Target, a bacterial VOC domain-containing protein: MEMIPPGRLGWLDLTVDAAPEVRDFYSRVIGWKPEGVEMDGYDDFNMLDDTGEPAAGICHRKGMNAGIPPVWIPYFIVEDIETATKQAVRNGGEEVELRREEDGTLVLSILKDPAGAVFALFQSEEMDDEEDED

Starting binder, a nanobody (VHH): DVQLVESGGGLVQPGGSLRLSCAASESISIYHSMAWYRQGPGEQRELVAVIIKFNITSYADSVKGRFTISRDNAKNMVYLLMSNLRPEDTAVYYCNRGSGNPWGQGTQVTVSS

Predicted complex (target, then binder):
């Protein structure tokens, strides 16, 4: 499992109403190759670089993504997403959407900063315990 | 294209459990999406579970709470843990990465008393 340190950009998503057209726009401009990700009756897209690695996501504003603003959203990695989300709100940020697992664990926060810029947080995971594995 | 080999199917009684495995021929990035599908007799292939970036998961309503998708990217493996199996879960199960990738042979799950 690839580990990205807290404080770094972890991912980049764009969620738009015209996802296939925008997918093709970025394919022509950047050279990304789309790979479909099946959703409920439609595909969202992982945009692959020349090595075949996903470089960014382009998603429909449908289903779980219907409320996401249509801007490029940087996903930043934090050590403790609950604490970081509370800090954002306490410091003039605004919640756009929080996503939780069934047990209540927060896994993704989509927020606005005080200037209205949209960003997201997700929690860092350590590499699995390879040193302790027997 | 990534080649995918499904395994772990079998015959099980209602209420039983099985763990399916999917071995990929190439490295799976943490940013790739992986999914399990199933196809029952005379039916269309349907999405069962998906795991996307950041291990966010989604499930068909018919399996929610009973099935769990997971993956081990270091081993190029995807899993489907199936619990509390019902006769309507009988199907050939397939994993896949994305649209356009070739399908594997699948693994048969049969739930019968």
């Amino acid at each position: 499992m690839e580990m990205i340190p807290p404080g770094r950009l972890g991912w980049l998503d764009l969620t738009v109403d015209a996802a296939p057209e925008v997918r093709d726009f970025y394919s022509r401009v950047i050279g990304w190759k789309p790979e479909g990700v099946e959703m409920d009756g439609y595909d969202d897209f992982n945009m692959l670089d020349d090595t075949g690695e996903p470089a960014a996501g382009i998603c429909h504003r449908k289903g779980m993504n219907a409320g996401i603003p249509p801007v490029w959203i940087p996903y930043f990695i934090v050590e403790d997403i609950e604490t970081a989300t509370k800090q954002a709100v306490r410091n003039g940020g605004e919640e756009v959407e929080l996503r939780r697992e069934e047990d209540g664990t927060l896994v993704l926060s989509i927020l606005k900063d005080p200037a209205g810029a949209v960003f997201a947080l997700f929690q860092s995971e350590e590499m699995d315990d390879e040193e302790d594995e027997d | 294209d990534v080649q995918l080999v499904e395994s772990g199917g079998g015959l099980v009684q209602p209420g039983g459990s099985l763990r399916l495995s999917c071995a990929a021929s190439e490295s799976i990035s943490i940013y790739h999406s992986m999914a399990w599908y199933r196809q029952g007799p005379g039916e269309q292939r349907e999405l069962v579970a998906v795991i996307i970036k950041f291990n966010i998961t989604s499930y068909a309503d018919s399996v929610k709470g009973r099935f769990t998708i997971s993956r081990d990217n270091a081993k190029n493996m995807v899993y489907l843990l199936m619990s509390n199996l019902r006769p309507e879960d009988t199907a050939v199960y397939y994993c896949n990465r994305g649209s356009g990738n070739p399908w594997g042979q699948g693994t048969q799950v049969t739930v019968s008393s």

The target site combined strands and loops, with nonpolar and aromatic residues such as Ile4, Trp11, Val37, Pro54, Tyr75 and Phe122 among the acidic Glu35, Glu38, Asp43 and Glu53. All structures and effects on binding were computed, not measured. Numbering runs sequentially along each chain and follows no antibody scheme.

The first mutant changed isoleucine 52 to valine in CDR2 of the starting binder, which had no reliable placement on the target. This variant was predicted to bind about as well as its parent. Removing one methyl group left the placement uncertain, and the starting design remained the current lead.

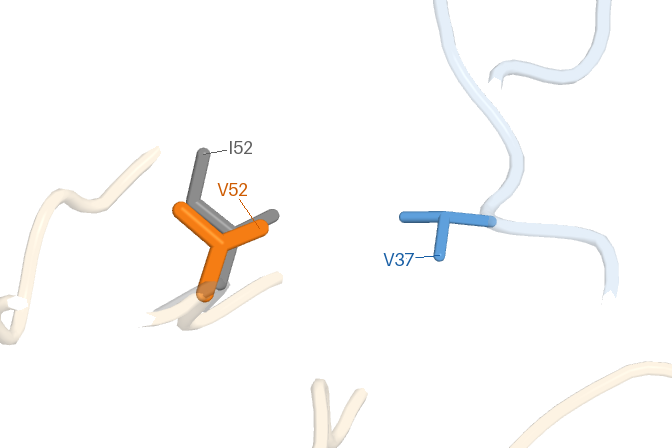
Isoleucine 52 to valine, with the old side chain in gray, the new one in orange and target Val37 in blue. Only one of the repeated predictions is pictured each time, with dashes for its possible hydrogen bonds; the text follows the consensus of the predictions, so the two can differ.

In CDR3, serine 99, with no assignable contacts, was changed to threonine. This mutant outperformed the current lead in predicted binding and replaced it. Thr99 formed a backbone-to-backbone hydrogen bond with target Gly36, lay against Glu38 and hydrogen-bonded to Asp43. Its added methyl group may have favored the extended backbone that pairs with a strand.

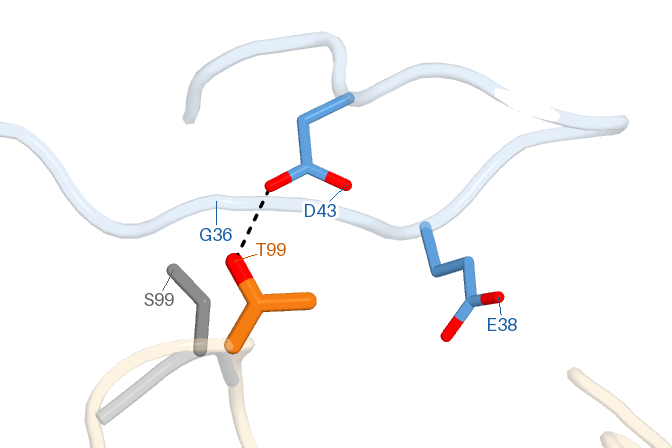
Serine 99 to threonine, with target Gly36, Glu38 and Asp43.

Tyrosine 31 to glutamate in CDR1 was paired with isoleucine 52 to histidine. Tyr31 had touched target Ile4, Gly10, Trp11 and Pro54, with hydrogen bonds to Gly10 and Asn46, while Ile52 had grazed Val37. The predicted effect was strongly unfavorable. No dependable binding mode remained, perhaps because a charge had entered a nonpolar patch, although either change could have been responsible.

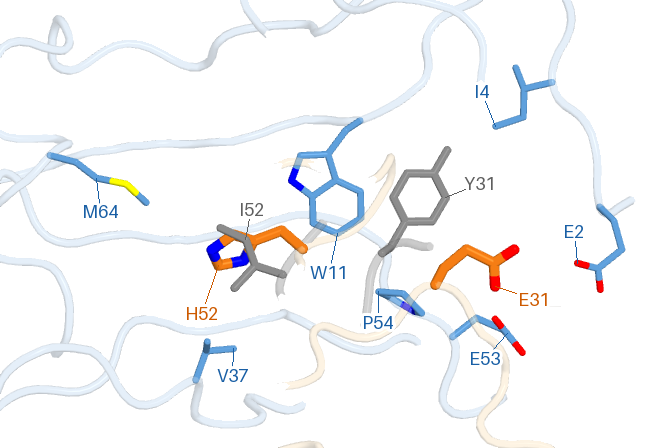
Tyrosine 31 to glutamate and isoleucine 52 to histidine, with target Ile4, Trp11, Val37 and Pro54.

Phenylalanine 54 to valine in CDR2 came with glycine 98 to tyrosine in CDR3. Phe54 had rested on target Trp11, Tyr75 and Phe122, and Gly98 had brushed Glu35 and Gly36. Carrying both, the nanobody was expected to bind far more weakly. Its placement became uncertain, possibly through lost aromatic packing, crowding beside the strand, or both.

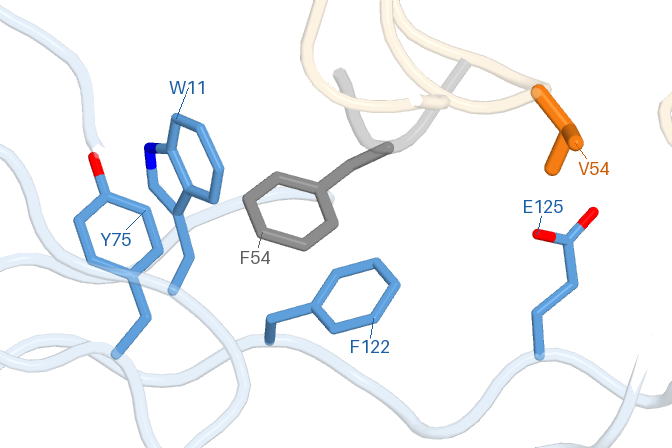
Phenylalanine 54 to valine, overlaid on the earlier pose, with target Trp11, Tyr75 and Phe122.

Phenylalanine 54 to aspartate altered only the residue facing those three target rings. In the model, this change seemed highly unfavorable to binding. No convincing complex emerged, probably because a carboxylate is costly to strip of water and bury among aromatic side chains.

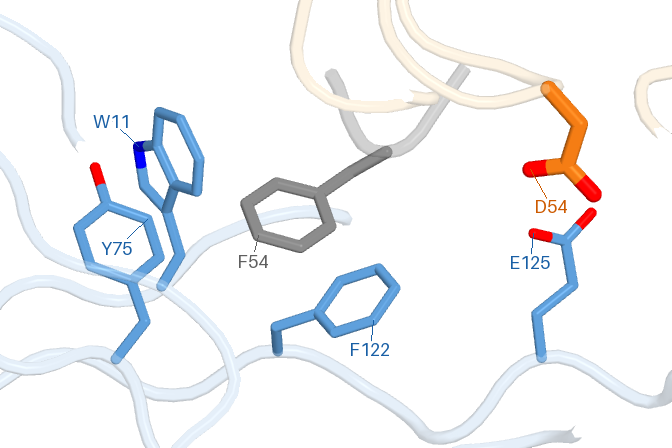
Phenylalanine 54 to aspartate, overlaid on the earlier pose, with target Trp11, Tyr75 and Phe122.

Against the same rings, phenylalanine 54 was changed to leucine. Predicted engagement with the target intensified, and Leu54 joined Thr99 in the current lead. Leucine kept only the contact with target Phe122 in this model, so the contacts did not explain the gain. A smaller, flexible hydrophobic group may simply have fitted more easily.

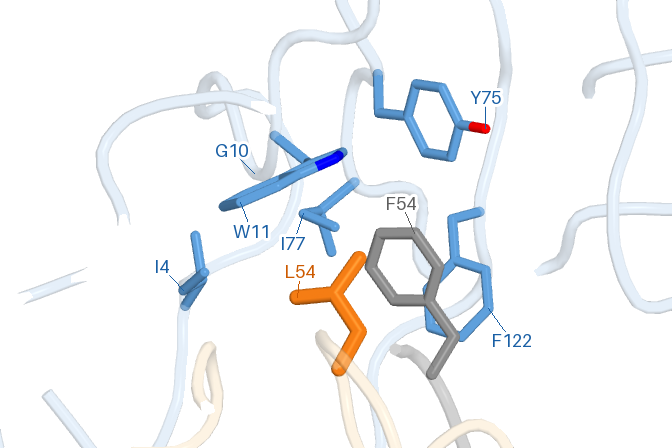
Phenylalanine 54 to leucine, with target Trp11, Tyr75, Ile77 and Phe122.

The next mutant combined isoleucine 30 to leucine, tyrosine 31 to asparagine and threonine 99 to leucine. Ile30, in CDR1, had touched target Glu2 and Ile4, Tyr31 the patch around Trp11, and Thr99 both Asp43 and the strand from Gly36 to Glu38. This variant was a far weaker predicted binder and could not be placed reliably. Losing the ring or the threonine hydroxyl may have mattered, but the effects were inseparable.

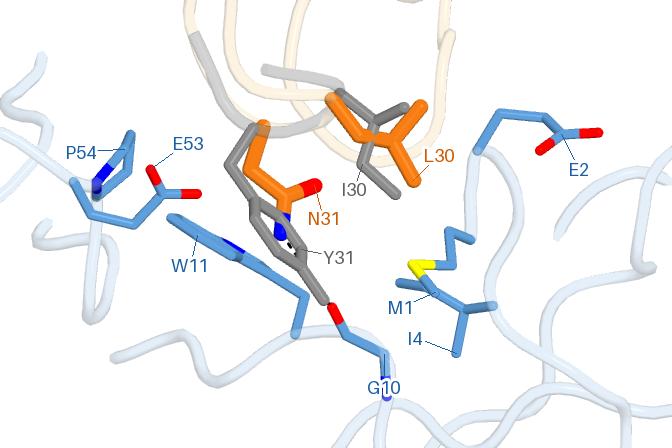
Tyrosine 31 to asparagine and isoleucine 30 to leucine, with target Glu2, Ile4, Trp11 and Pro54.

Lysine 53 to glycine removed a CDR2 side chain that had lain against target Trp11 and formed a salt bridge with Asp13. The mutant fell far short of the current lead in modelled binding. It had no well-defined pose, plausibly because glycine left the tryptophan uncovered and loosened the loop.

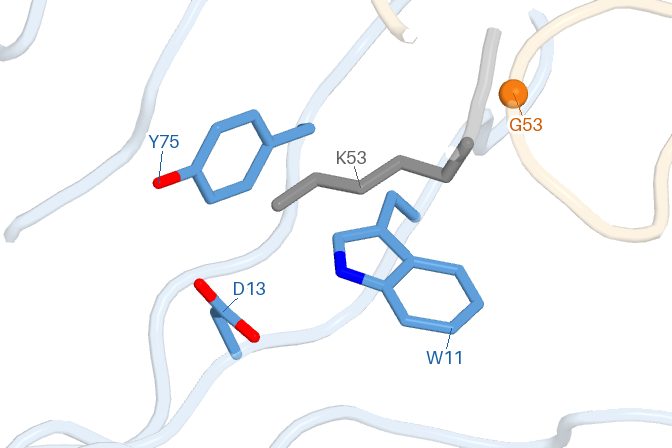
Lysine 53 to glycine, with target Trp11, Asp13 and Tyr75.

Tyrosine 31 to leucine replaced the side chain that contacted target Ile4, Trp11 and Pro54 and hydrogen-bonded to the Gly10 backbone. The computed effect on binding was unfavorable. Leu31 still met Trp11 and Pro54 but lost Ile4 and the hydrogen bond, suggesting that hydrophobicity could only partly substitute for the reach of tyrosine.

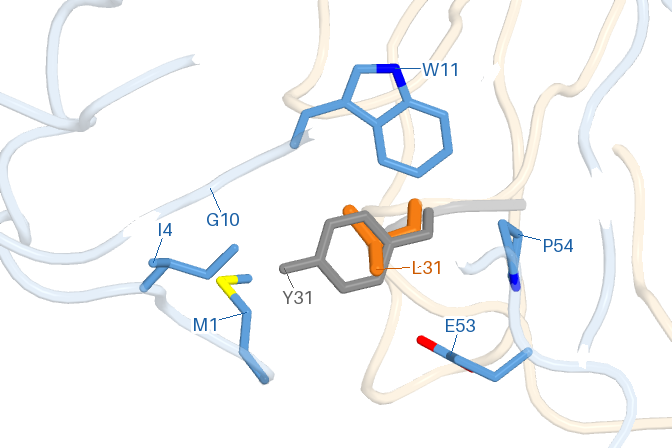
Tyrosine 31 to leucine, with target Ile4, Gly10, Trp11 and Pro54.

Lysine 53 to tyrosine was combined with threonine 99 to asparagine. Lys53 had engaged target Trp11 and Asp13, and Thr99 the Gly36 strand and Asp43. With these changes, the nanobody was expected to be a much weaker binder. No trustworthy complex remained, and this mutant alone could not show which change was responsible.

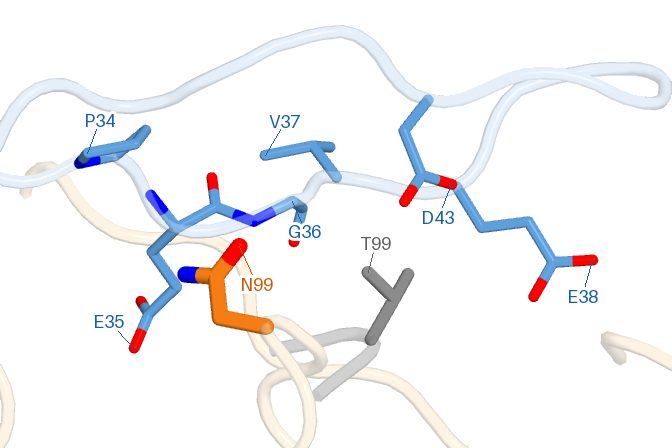
Threonine 99 to asparagine, overlaid on the earlier pose, with target Gly36, Val37, Glu38 and Asp43.

Serine 29 to lysine altered a CDR1 residue that had hydrogen-bonded to target Glu53. The change appeared very unfavorable to predicted binding, and the binder's position became uncertain. Although lysine could in principle pair with glutamate, it was perhaps too long for a place where serine already reached.

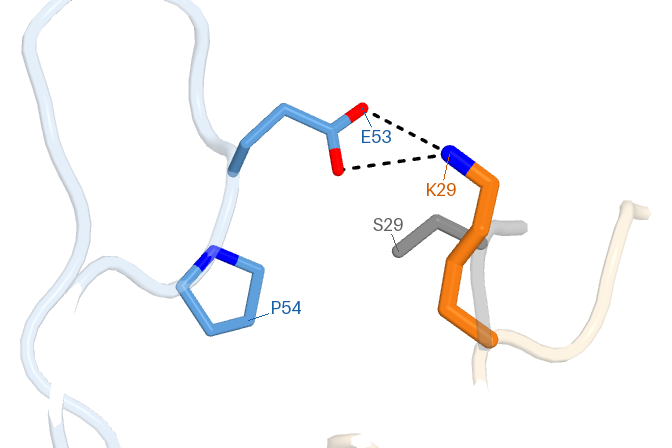
Serine 29 to lysine, with target Glu53 and Pro54.

Lysine 53 to tyrosine was then made alone, at the contact with target Trp11 and Asp13. Modelled engagement remained about steady, and the current lead kept its lysine. Tyr53 packed against target Trp11 and Tyr75 and hydrogen-bonded to the latter, apparently offsetting the lost salt bridge. This implicated Asn99 in the earlier double mutant's decline.

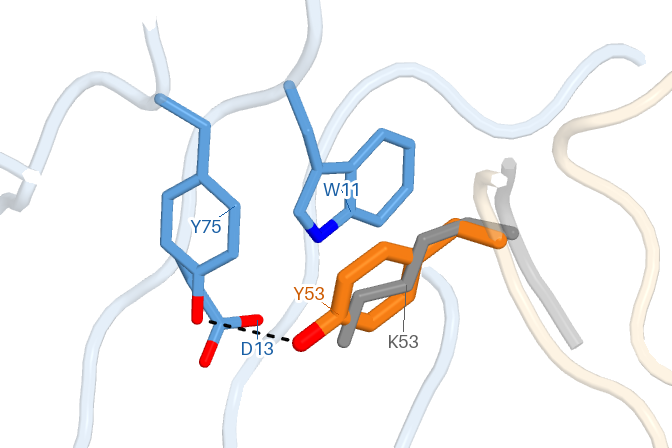
Lysine 53 to tyrosine, with target Trp11, Asp13 and Tyr75.

At the same contact, lysine 53 to histidine was paired with glycine 100 to serine, at a CDR3 position without a consistent target partner. This variant was a stronger predicted binder and became the current lead. His53 both packed against and hydrogen-bonded to target Trp11, Ser100 found no steady partner, and binder Ile30 lost contact with target Ile4. The histidine offered a plausible explanation, though neither change was tested alone.

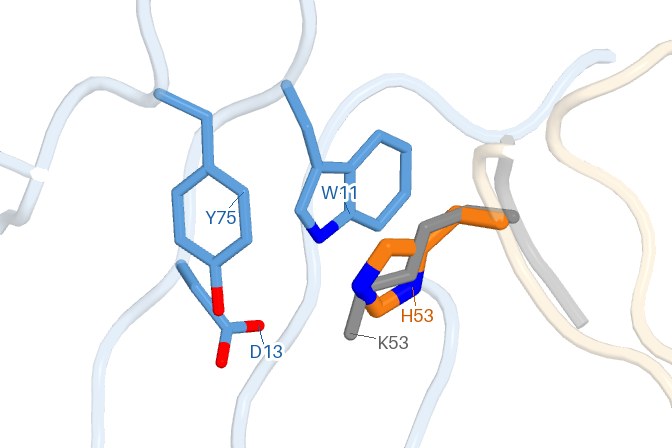
Lysine 53 to histidine, with target Trp11, Asp13 and Tyr75.

Leucine 54, which now touched target Trp11, Ile77 and Phe122, was changed to isoleucine. This mutant greatly underperformed the current lead in predicted binding. The binder shifted, Ile54 made no lasting contact, Tyr31 lost its hydrogen bond to target Gly10, and Thr99 parted from target Asp43. Branching at the beta carbon, shared with the earlier valine, probably suited this position poorly.

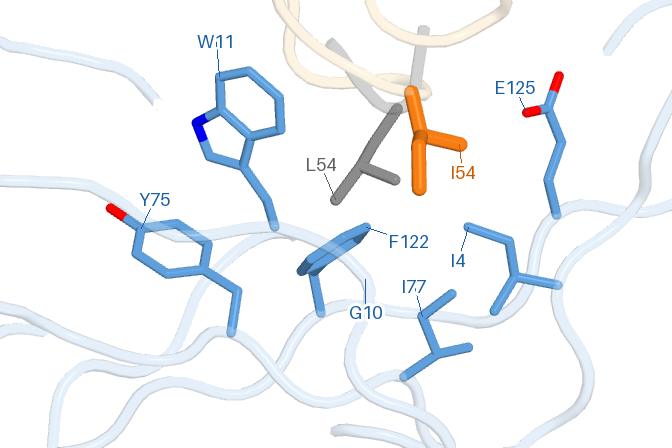
Leucine 54 to isoleucine, with target Trp11, Tyr75, Ile77 and Phe122.

Histidine 53 to asparagine came with arginine 97 to lysine and glycine 98 to methionine. His53 had engaged target Trp11, while in CDR3 Arg97 had formed a salt bridge with target Glu35 and Gly98 had skimmed Glu35 and Gly36. The prediction was strongly unfavorable, with no clear binding mode. Loss of the ring, altered salt-bridge geometry or added bulk could each have contributed.

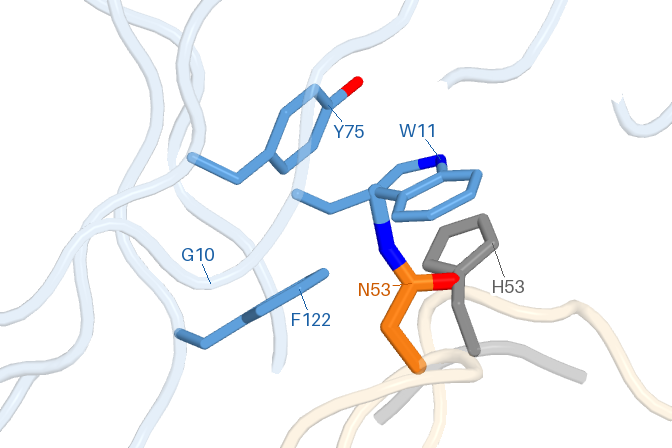
Histidine 53 to asparagine, with target Gly10, Trp11, Tyr75 and Phe122.

Another mutant changed tyrosine 31 to proline, leucine 54 to isoleucine and isoleucine 56 to leucine. Tyr31 and Leu54 had both contacted target Trp11 and its surroundings, and Ile56, in CDR2, had touched target Phe122. Carrying all three, the nanobody was expected to bind far more weakly. Its pose was unresolved. Ile54 had already been damaging alone, and proline may have added to this by removing the aromatic ring and constraining CDR1.

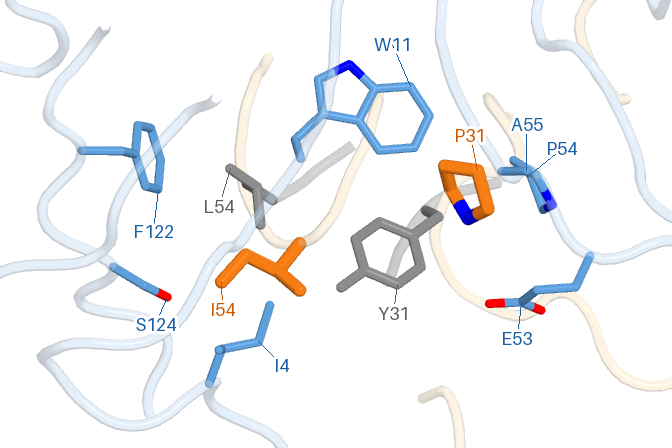
Tyrosine 31 to proline and leucine 54 to isoleucine, overlaid on the earlier pose, with target Ile4, Trp11, Pro54 and Phe122.

Serine 29 to threonine was combined with valine 50 to leucine and isoleucine 52 to lysine. Ser29 had hydrogen-bonded to target Glu53, Val50 in CDR2 had lacked a steady partner, and Ile52 had grazed target Val37. Together the changes seemed favorable to predicted binding, and all were kept. Thr29 packed against target Glu53, Leu50 reached Val37, and Lys52 lightly touched Val37 and Met39. Binder Tyr31 gained contact with target Glu53 but lost its Gly10 hydrogen bond, and framework Leu47 met target Glu38. Broader packing may explain the gain, which could not be assigned to one change.

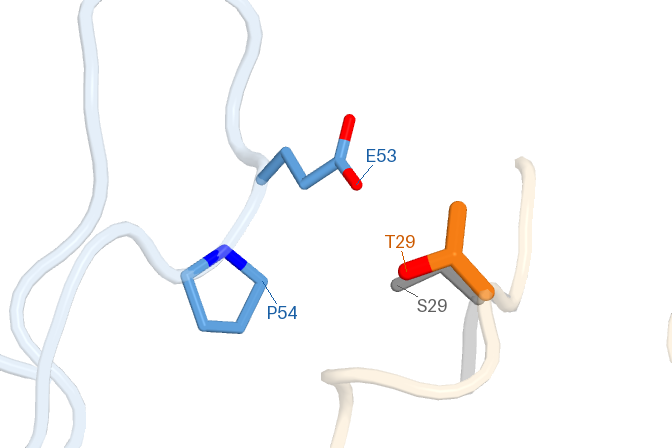
Serine 29 to threonine, with target Glu53 and Pro54.

This mutant was the best design overall, with a confidently modelled interface and far better predicted binding than the start. It had acquired Thr29, Leu50, Lys52, His53, Leu54, Thr99 and Ser100.

Final binder: DVQLVESGGGLVQPGGSLRLSCAASESITIYHSMAWYRQGPGEQRELVALIKHLNITSYADSVKGRFTISRDNAKNMVYLLMSNLRPEDTAVYYCNRGTSNPWGQGTQVTVSS

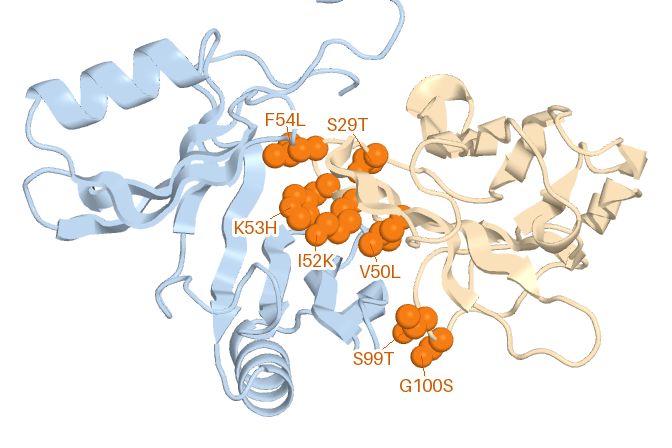
The final complex, with the target in pale blue, the binder in pale orange and side chains that differ from the start as orange spheres.

Against this target, the predictions favored a binder that covered the nonpolar surface around Trp11 and Phe122 and paired with the strand at Gly36. On the binder, that meant tyrosine at 31, a side chain at 53 able to cover target Trp11 (histidine, lysine or tyrosine), and a hydrophobic residue without beta branching at 54, preferably leucine, alongside Ile56. Threonine at 99 supplied both strand pairing and a hydrogen bond to target Asp43. Around these, binder Arg97 and framework Tyr37 made polar contacts with target Glu35 and Glu38, a small hydroxyl-bearing residue at 29 met target Glu53, and Leu50 covered target Val37. The predictions argued against lysine at 29, leucine at 31, glycine at 53, aspartate or isoleucine at 54 and, by inference, asparagine at 99. Bulky residues at 98 were also suspect, although they were tried only alongside other changes.